User: The target is a post-transcriptional regulator from Planococcaceae, possibly one domain of it: MDKGEQALYDKVEMVLDSKVSEFELYHFTTVTKKDLWEFAKVKFWKKKRLDELPLHQIVADLYAISPSTYMSVTQIQQFKSENWFSELKKEDLEQLLNPR

The starting nanobody is: EVQLVESGGGLVQPGGSLRLSCAASGFTFTTLDAIGWVRRAPGKGEELVARLFLFFGTTYYADSVKGRFTISADISKNTAYLQMNSLRVEDTAVYYCARLRFDIDTGELDVIWGQGTLVTVSS

Modelled complex:
Amino acid sequence: MDKGEQALYDKVEMVLDSKVSEFELYHFTTVTKKDLWEFAKVKFWKKKRLDELPLHQIVADLYAISPSTYMSVTQIQQFKSENWFSELKKEDLEQLLNPR
Amino acid sequence: EVQLVESGGGLVQPGGSLRLSCAASGFTFTTLDAIGWVRRAPGKGEELVARLFLFFGTTYYADSVKGRFTISADISKNTAYLQMNSLRVEDTAVYYCARLRFDIDTGELDVIWGQGTLVTVSS
């Protein structure tokens, strides 16, 4: 996280704190402020520059993260990752591990 | 510049222990991630040694290492680990760390690989 991103994170940390408390009410006690920040970067801001977003939009996007949506993404991640290694072709793996 | 940097490899006698580290740079590990360790031994194919799902805390270990190796992560230090105990000559390999993250836009896993660290188990 660069200095500009860190400064923005620090400005909205109380929103992230509130969101973590919401997740804890739904028994998702392992989700951290950084987890929620990275989720927002992937879900809302992937094709955007953070320095171009008004602060109120960043706050609104963070509040929009729901425990149910987060759980759905993690369940898909688990399913895909369980099959990951068996689906790799040897030739593709060699290119990834030996690109030097 | 997104990368994983492994460290902790080296030469060790059979029965010894090593702890491999995998430090993330340019990104932060989150509970959206899985972490894997893959090894490649000379003259042998690649083997998935261990995998950790950060959200669920669940692990996978290859039968060849079960009970001897432990995968873990410290998200606050942005680092994953592979503790290797009771090492055998057969564990000699280059060990690679990988981060797996589901990309909701493409529906595919986004994988970041480390450069590898050599572990040699020899008398």

Where do they meet?

Expert: On a mostly helical site. With each chain numbered sequentially, binder CDR1 meets target D35, E38 and F39, while CDR2 follows target Y70 to E82. CDR3 reaches target K46 and W84, and the framework covers a hydrophobic patch around target W84, F85 and L93. Every structure and outcome here is predicted, and none is measured. Mutations are always in the binder, and the partners they touch are the target's.

User: What does I104Y do?

Expert: In CDR3, I104 rests against K43 and V73. Predicted binding is about the same, so the starting design remains the baseline, the best so far. Tyrosine touches V73 and I76 and hydrogen bonds to the V73 backbone, perhaps offsetting binder L32's lost bond to Q77.

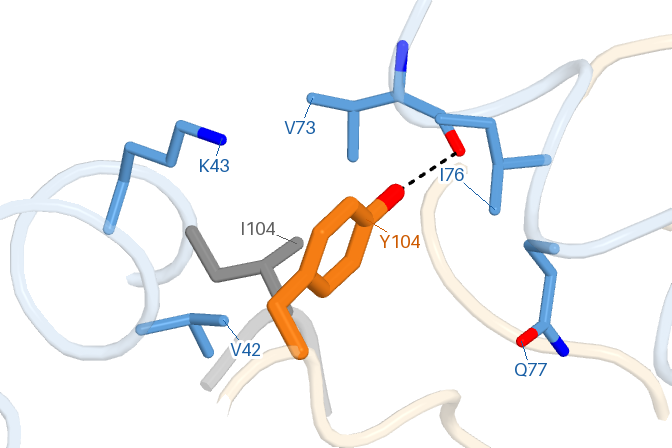
I104Y near target K43, V73 and I76, with the old side chain gray, the new orange and target residues blue. Throughout, dashed lines are the polar contacts of just the one model drawn; the text counts only contacts that most of the models share.

User: And R51L with D105S?

Expert: R51 in CDR2 contacts S81 and E82, and D105 in CDR3 forms a salt bridge with K46. This candidate is a poorer predicted binder, with no reliable placement. Losing either complementary charge could be responsible.

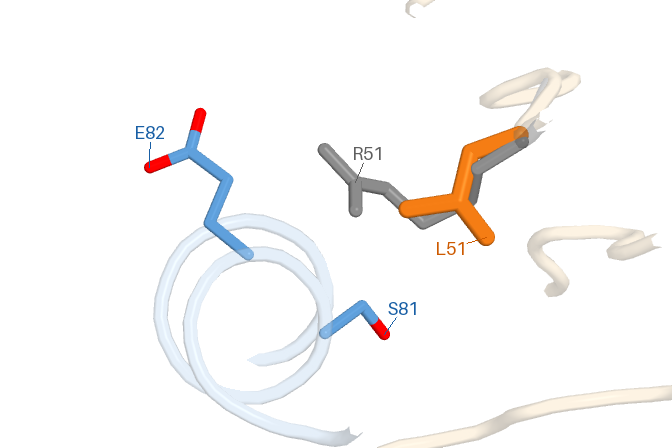
R51L, laid onto the baseline pose, beside target S81 and E82.

User: What about L32I?

Expert: L32 in CDR1 touches F39 and Y70, and its backbone bonds to Q77. Predicted binding hardly moves. Isoleucine keeps only F39, though new CDR3 contacts may compensate.

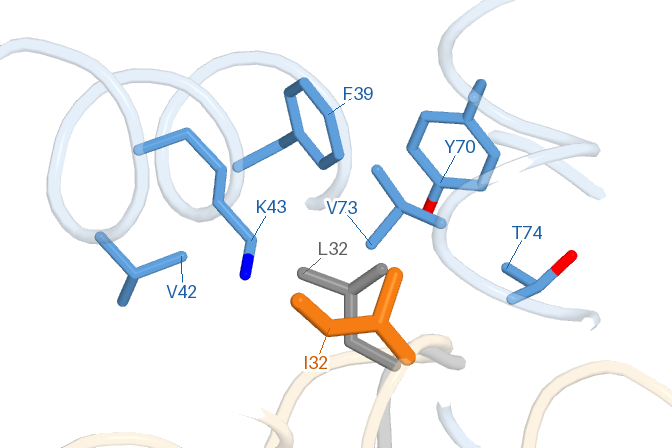
L32I near target F39 and Y70.

User: R51K with G107L?

Expert: R51 lies against S81 and E82, while the backbone of G107 in CDR3 bonds to K80. Expected binding is similar. Lysine bonds to the S81 and E82 backbones, and leucine keeps the K80 bond, which needs no particular side chain.

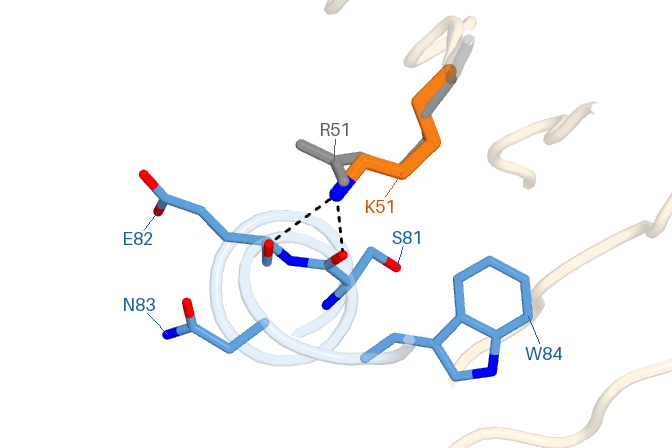
R51K beside target S81 and E82.

User: How does F56I fare?

Expert: F56 in CDR2 covers M71, T74 and Q78. There is no clear predicted change. Isoleucine only grazes Q78, suggesting the ring is dispensable.

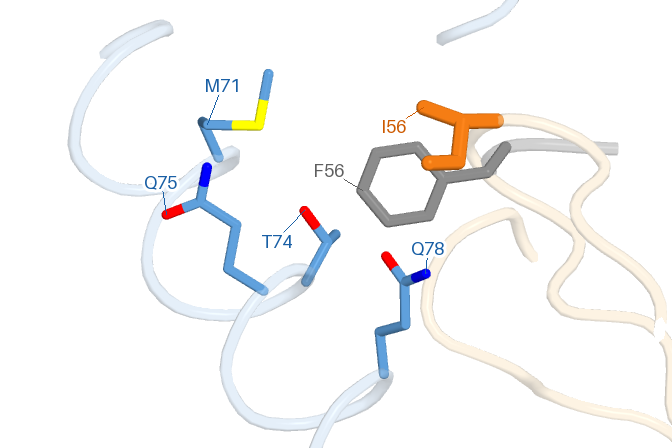
F56I near target M71, T74 and Q78.

User: L32G with F56N?

Expert: L32 meets F39, Y70 and Q77, and F56 meets M71, T74 and Q78. The pair brings a predicted loss and cannot be placed confidently. Removing two hydrophobic side chains may leave too little buried surface.

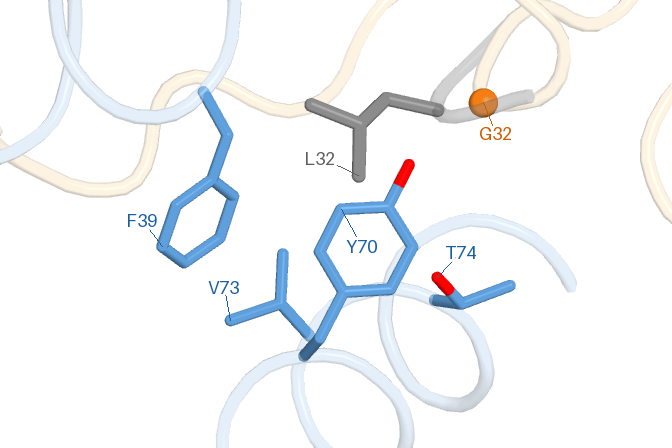
L32G near target F39 and Y70.

User: T30K with L100I?

Expert: T30 in CDR1 touches D35 and E38. L100 in CDR3 touches S81 and W84, with a backbone bond to Q77. Predicted binding is weaker, and without a dependable pose, contacts cannot explain why.

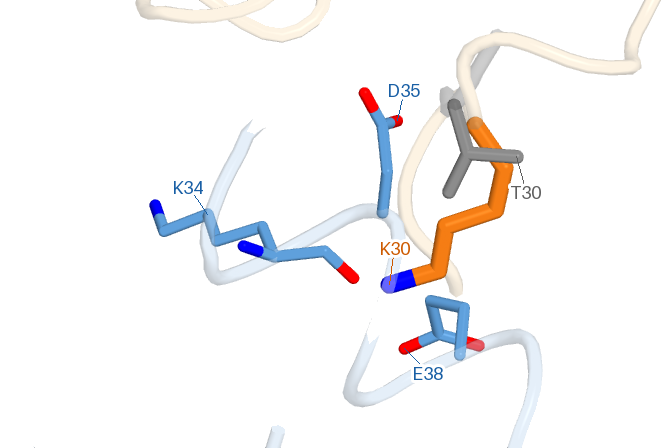
T30K, laid onto the baseline pose, near target K34, D35 and E38.

User: What happens with A34S?

Expert: A34 in CDR1 just brushes Q77 and S81. The candidate is expected to bind about equally well. Serine hydrogen bonds to both, but lost framework contacts with W84 and F85 may cancel the benefit.

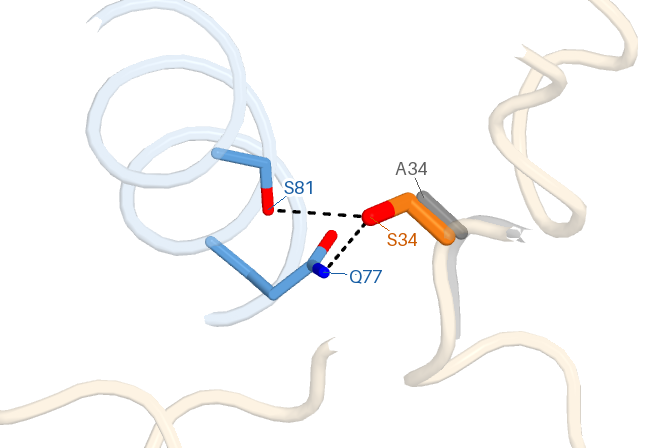
A34S beside target Q77 and S81.

User: And F53K?

Expert: F53 in CDR2 lies over Q78, S81 and E82. This is a predicted loss, and no trustworthy pose emerges. The flat ring probably fits this helix surface better than a flexible, charged chain.

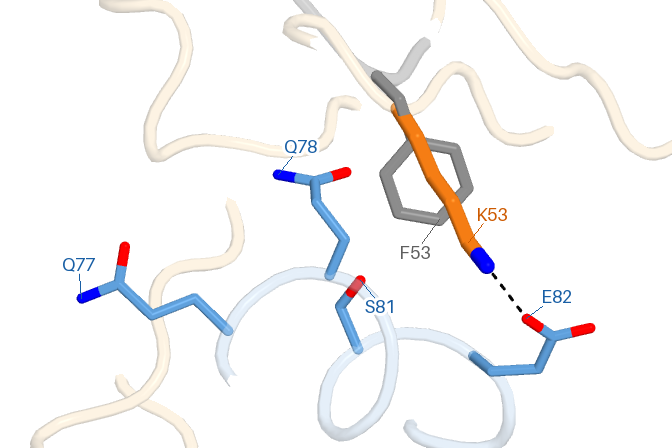
F53K near target Q78, S81 and E82.

User: R51K with V111A?

Expert: R51 touches S81 and E82, and V111 in CDR3 touches W84. Predicted binding stays roughly level. Lysine now meets F85 and alanine still reaches W84, which may explain the tolerance.

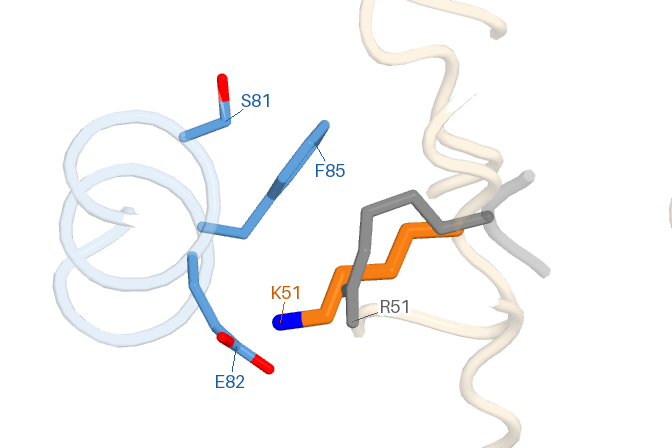
R51K near target S81, E82 and F85.

User: What does L32D do?

Expert: It replaces the leucine contacting F39, Y70 and Q77. Predicted binding is about unchanged, but the pose differs. Aspartate hydrogen bonds to S68 and T69, and through its backbone to S72, so this says little about whether the original site accepts an acid.

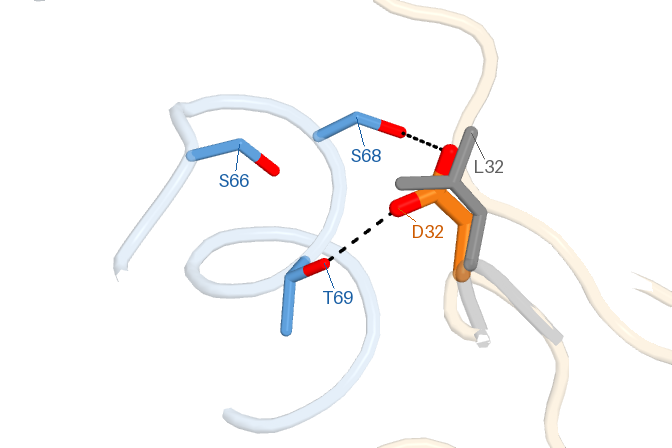
L32D near target S68 and T69, with the old binder laid onto the new pose.

User: D33T with F55W?

Expert: D33 in CDR1 grazes Q77, while F55 in CDR2 nestles among V31, Y70, M71 and T74. The candidate is expected to be a weaker binder, and its placement is uncertain. Tryptophan may be too bulky, though neither mutation is isolated.

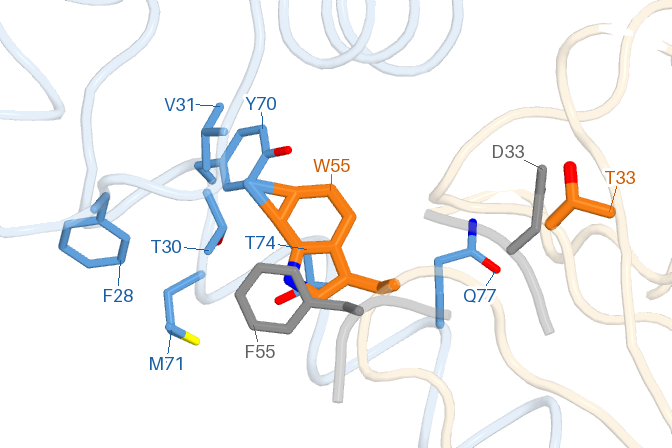
F55W and D33T near target V31, Y70, M71 and Q77.

User: I104P with L109F?

Expert: In CDR3, I104 touches K43 and V73, and L109 touches K80 and W84. Little changes in predicted binding. Proline meets V42 and V73, and phenylalanine adds Q77 and S81. Lost framework contacts with W84 and F85 may offset that.

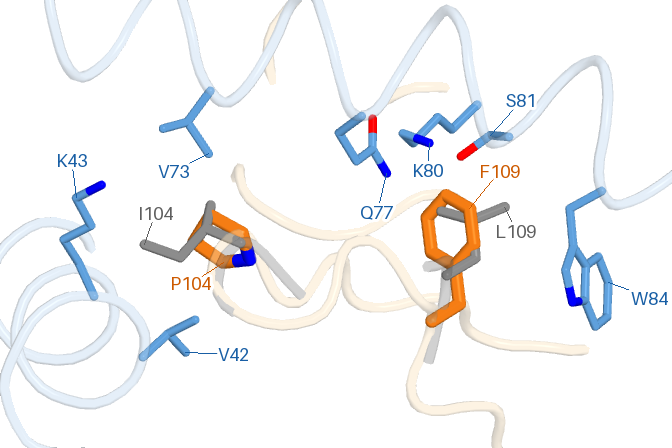
L109F and I104P near target V42, V73, K80 and W84.

User: T30F with D33N?

Expert: T30 sits against D35 and E38, and D33 scarcely reaches Q77. The result is a predicted gain, and both mutations enter the baseline. Phenylalanine lies against E38 and F39, asparagine still grazes Q77, and binder R101 loses its salt bridge to E38. Aromatic packing may help, as may removing a negative charge, but their shares are unknown.

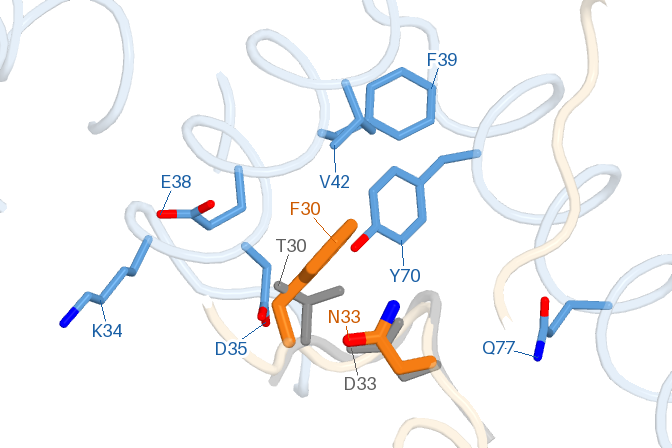
T30F and D33N near target E38, F39 and Q77.

User: What about F53K on this baseline?

Expert: Here F53 rests on Q78. Predicted binding is again weaker, although lysine touches Q78 and S81, bonds to the Q78 backbone and forms a salt bridge with E82. These polar links apparently cannot replace the ring.

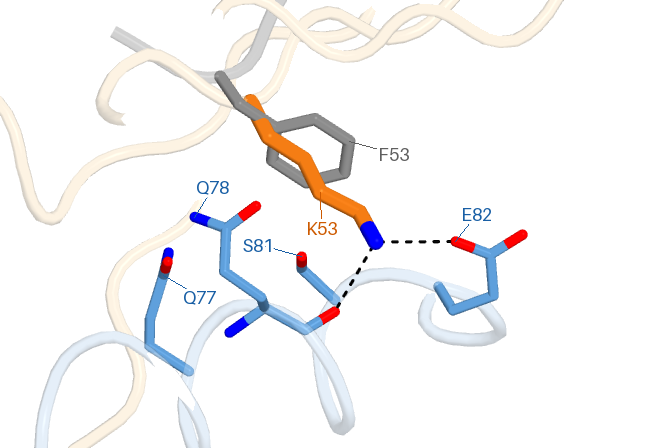
F53K beside target Q78, S81 and E82.

User: And L32R?

Expert: L32 now contacts F39, Y70, V73 and T74. This candidate is a better predicted binder and becomes the baseline. Arginine keeps Y70 and T74, hydrogen bonds to Q77 and forms a salt bridge with E38. Its long chain probably preserves packing while pairing with the acid that binder R101 has released.

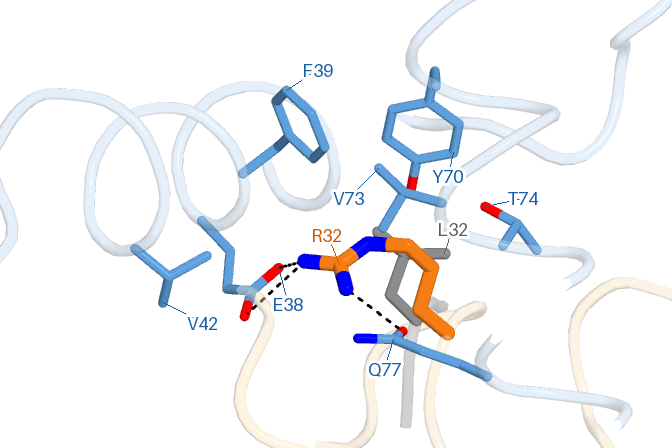
L32R near target E38, Y70, T74 and Q77.

User: G107T with L109F?

Expert: G107 now only brushes K80, and L109 touches W84. Together the mutations give a predicted loss. Threonine finds no stable partner, and phenylalanine covers K80, S81 and W84. Binder V38, L48 and R51 all lose W84, which may be the cost.

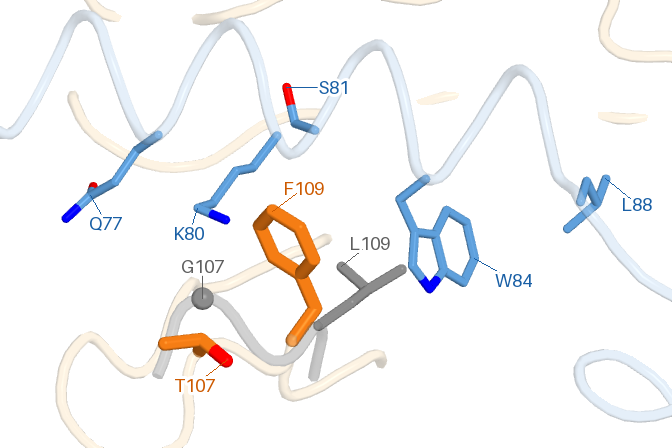
L109F and G107T near target K80, S81 and W84.

User: T31N with F102W?

Expert: T31 in CDR1 hydrogen bonds to D35. F102 in CDR3 lies along Q77, K80 and S81, its backbone bonded to Q77. Predicted binding is comparable, so the baseline stays. Asparagine bonds to D35 and Y70 but loses a backbone bond to D35, and tryptophan repeats the old contacts, apparently an even trade.

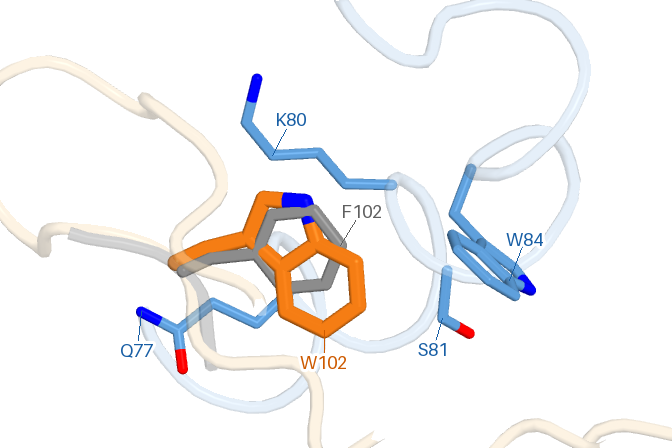
F102W near target Q77, K80 and S81.

User: F56Q with L100W?

Expert: F56 spans M71, T74, Q75 and Q78, and L100 touches W84. Predicted binding is far weaker. Glutamine only skims M71, Q75 and Q78. Tryptophan keeps W84 and gains a backbone bond to Q77, but binder V38 and L48 lose W84, and V38 loses F85 too. Thinner CDR2 packing and a displaced framework could both contribute.

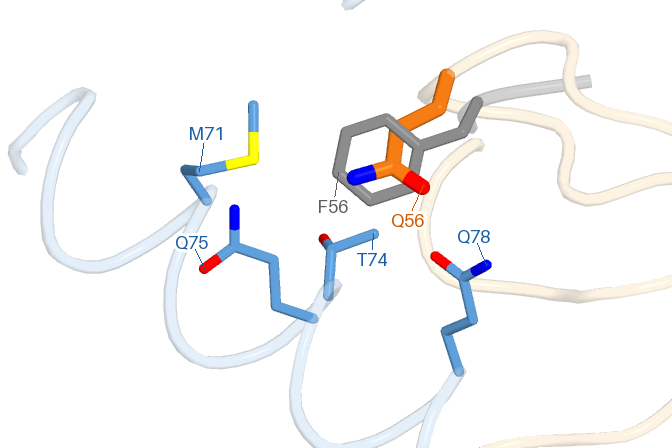
F56Q near target M71, T74, Q75 and Q78.

User: Which design is best overall?

Expert: The one carrying T30F, L32R and D33N. It is expected to be a far stronger binder than the start, with moderate confidence in its modelled interface.

Its sequence is: EVQLVESGGGLVQPGGSLRLSCAASGFTFFTRNAIGWVRRAPGKGEELVARLFLFFGTTYYADSVKGRFTISADISKNTAYLQMNSLRVEDTAVYYCARLRFDIDTGELDVIWGQGTLVTVSS

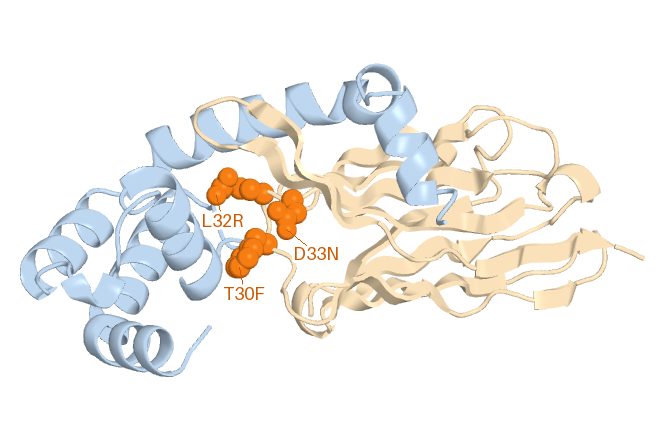
The final complex, with the target pale blue, the binder pale orange and the mutated side chains as orange spheres.

User: What does this target want from a binder?

Expert: In CDR1, the predictions favor arginine at 32 against target E38, a hydrogen-bonding side chain at 31 for target D35, and phenylalanine at 30 together with asparagine at 33. In CDR2, they favor phenylalanine at 53 along the helix bearing target Q78, and probably phenylalanine at 55, a hydrophobic residue at 56 and a positive charge at 51.

The best design also keeps an aromatic ring at 102, acids at 103 and 105 facing target K46, and hydrophobic binder residues V38, L48, L100, L109 and W113 around target W84.

The predictions argue against lysine at 53. Polar residues at 56, replacements for binder L100 and pulling the framework away from target W84 also look risky, though that evidence comes only from paired mutations. Extra hydrogen bonds or salt bridges alone do not ensure a predicted gain.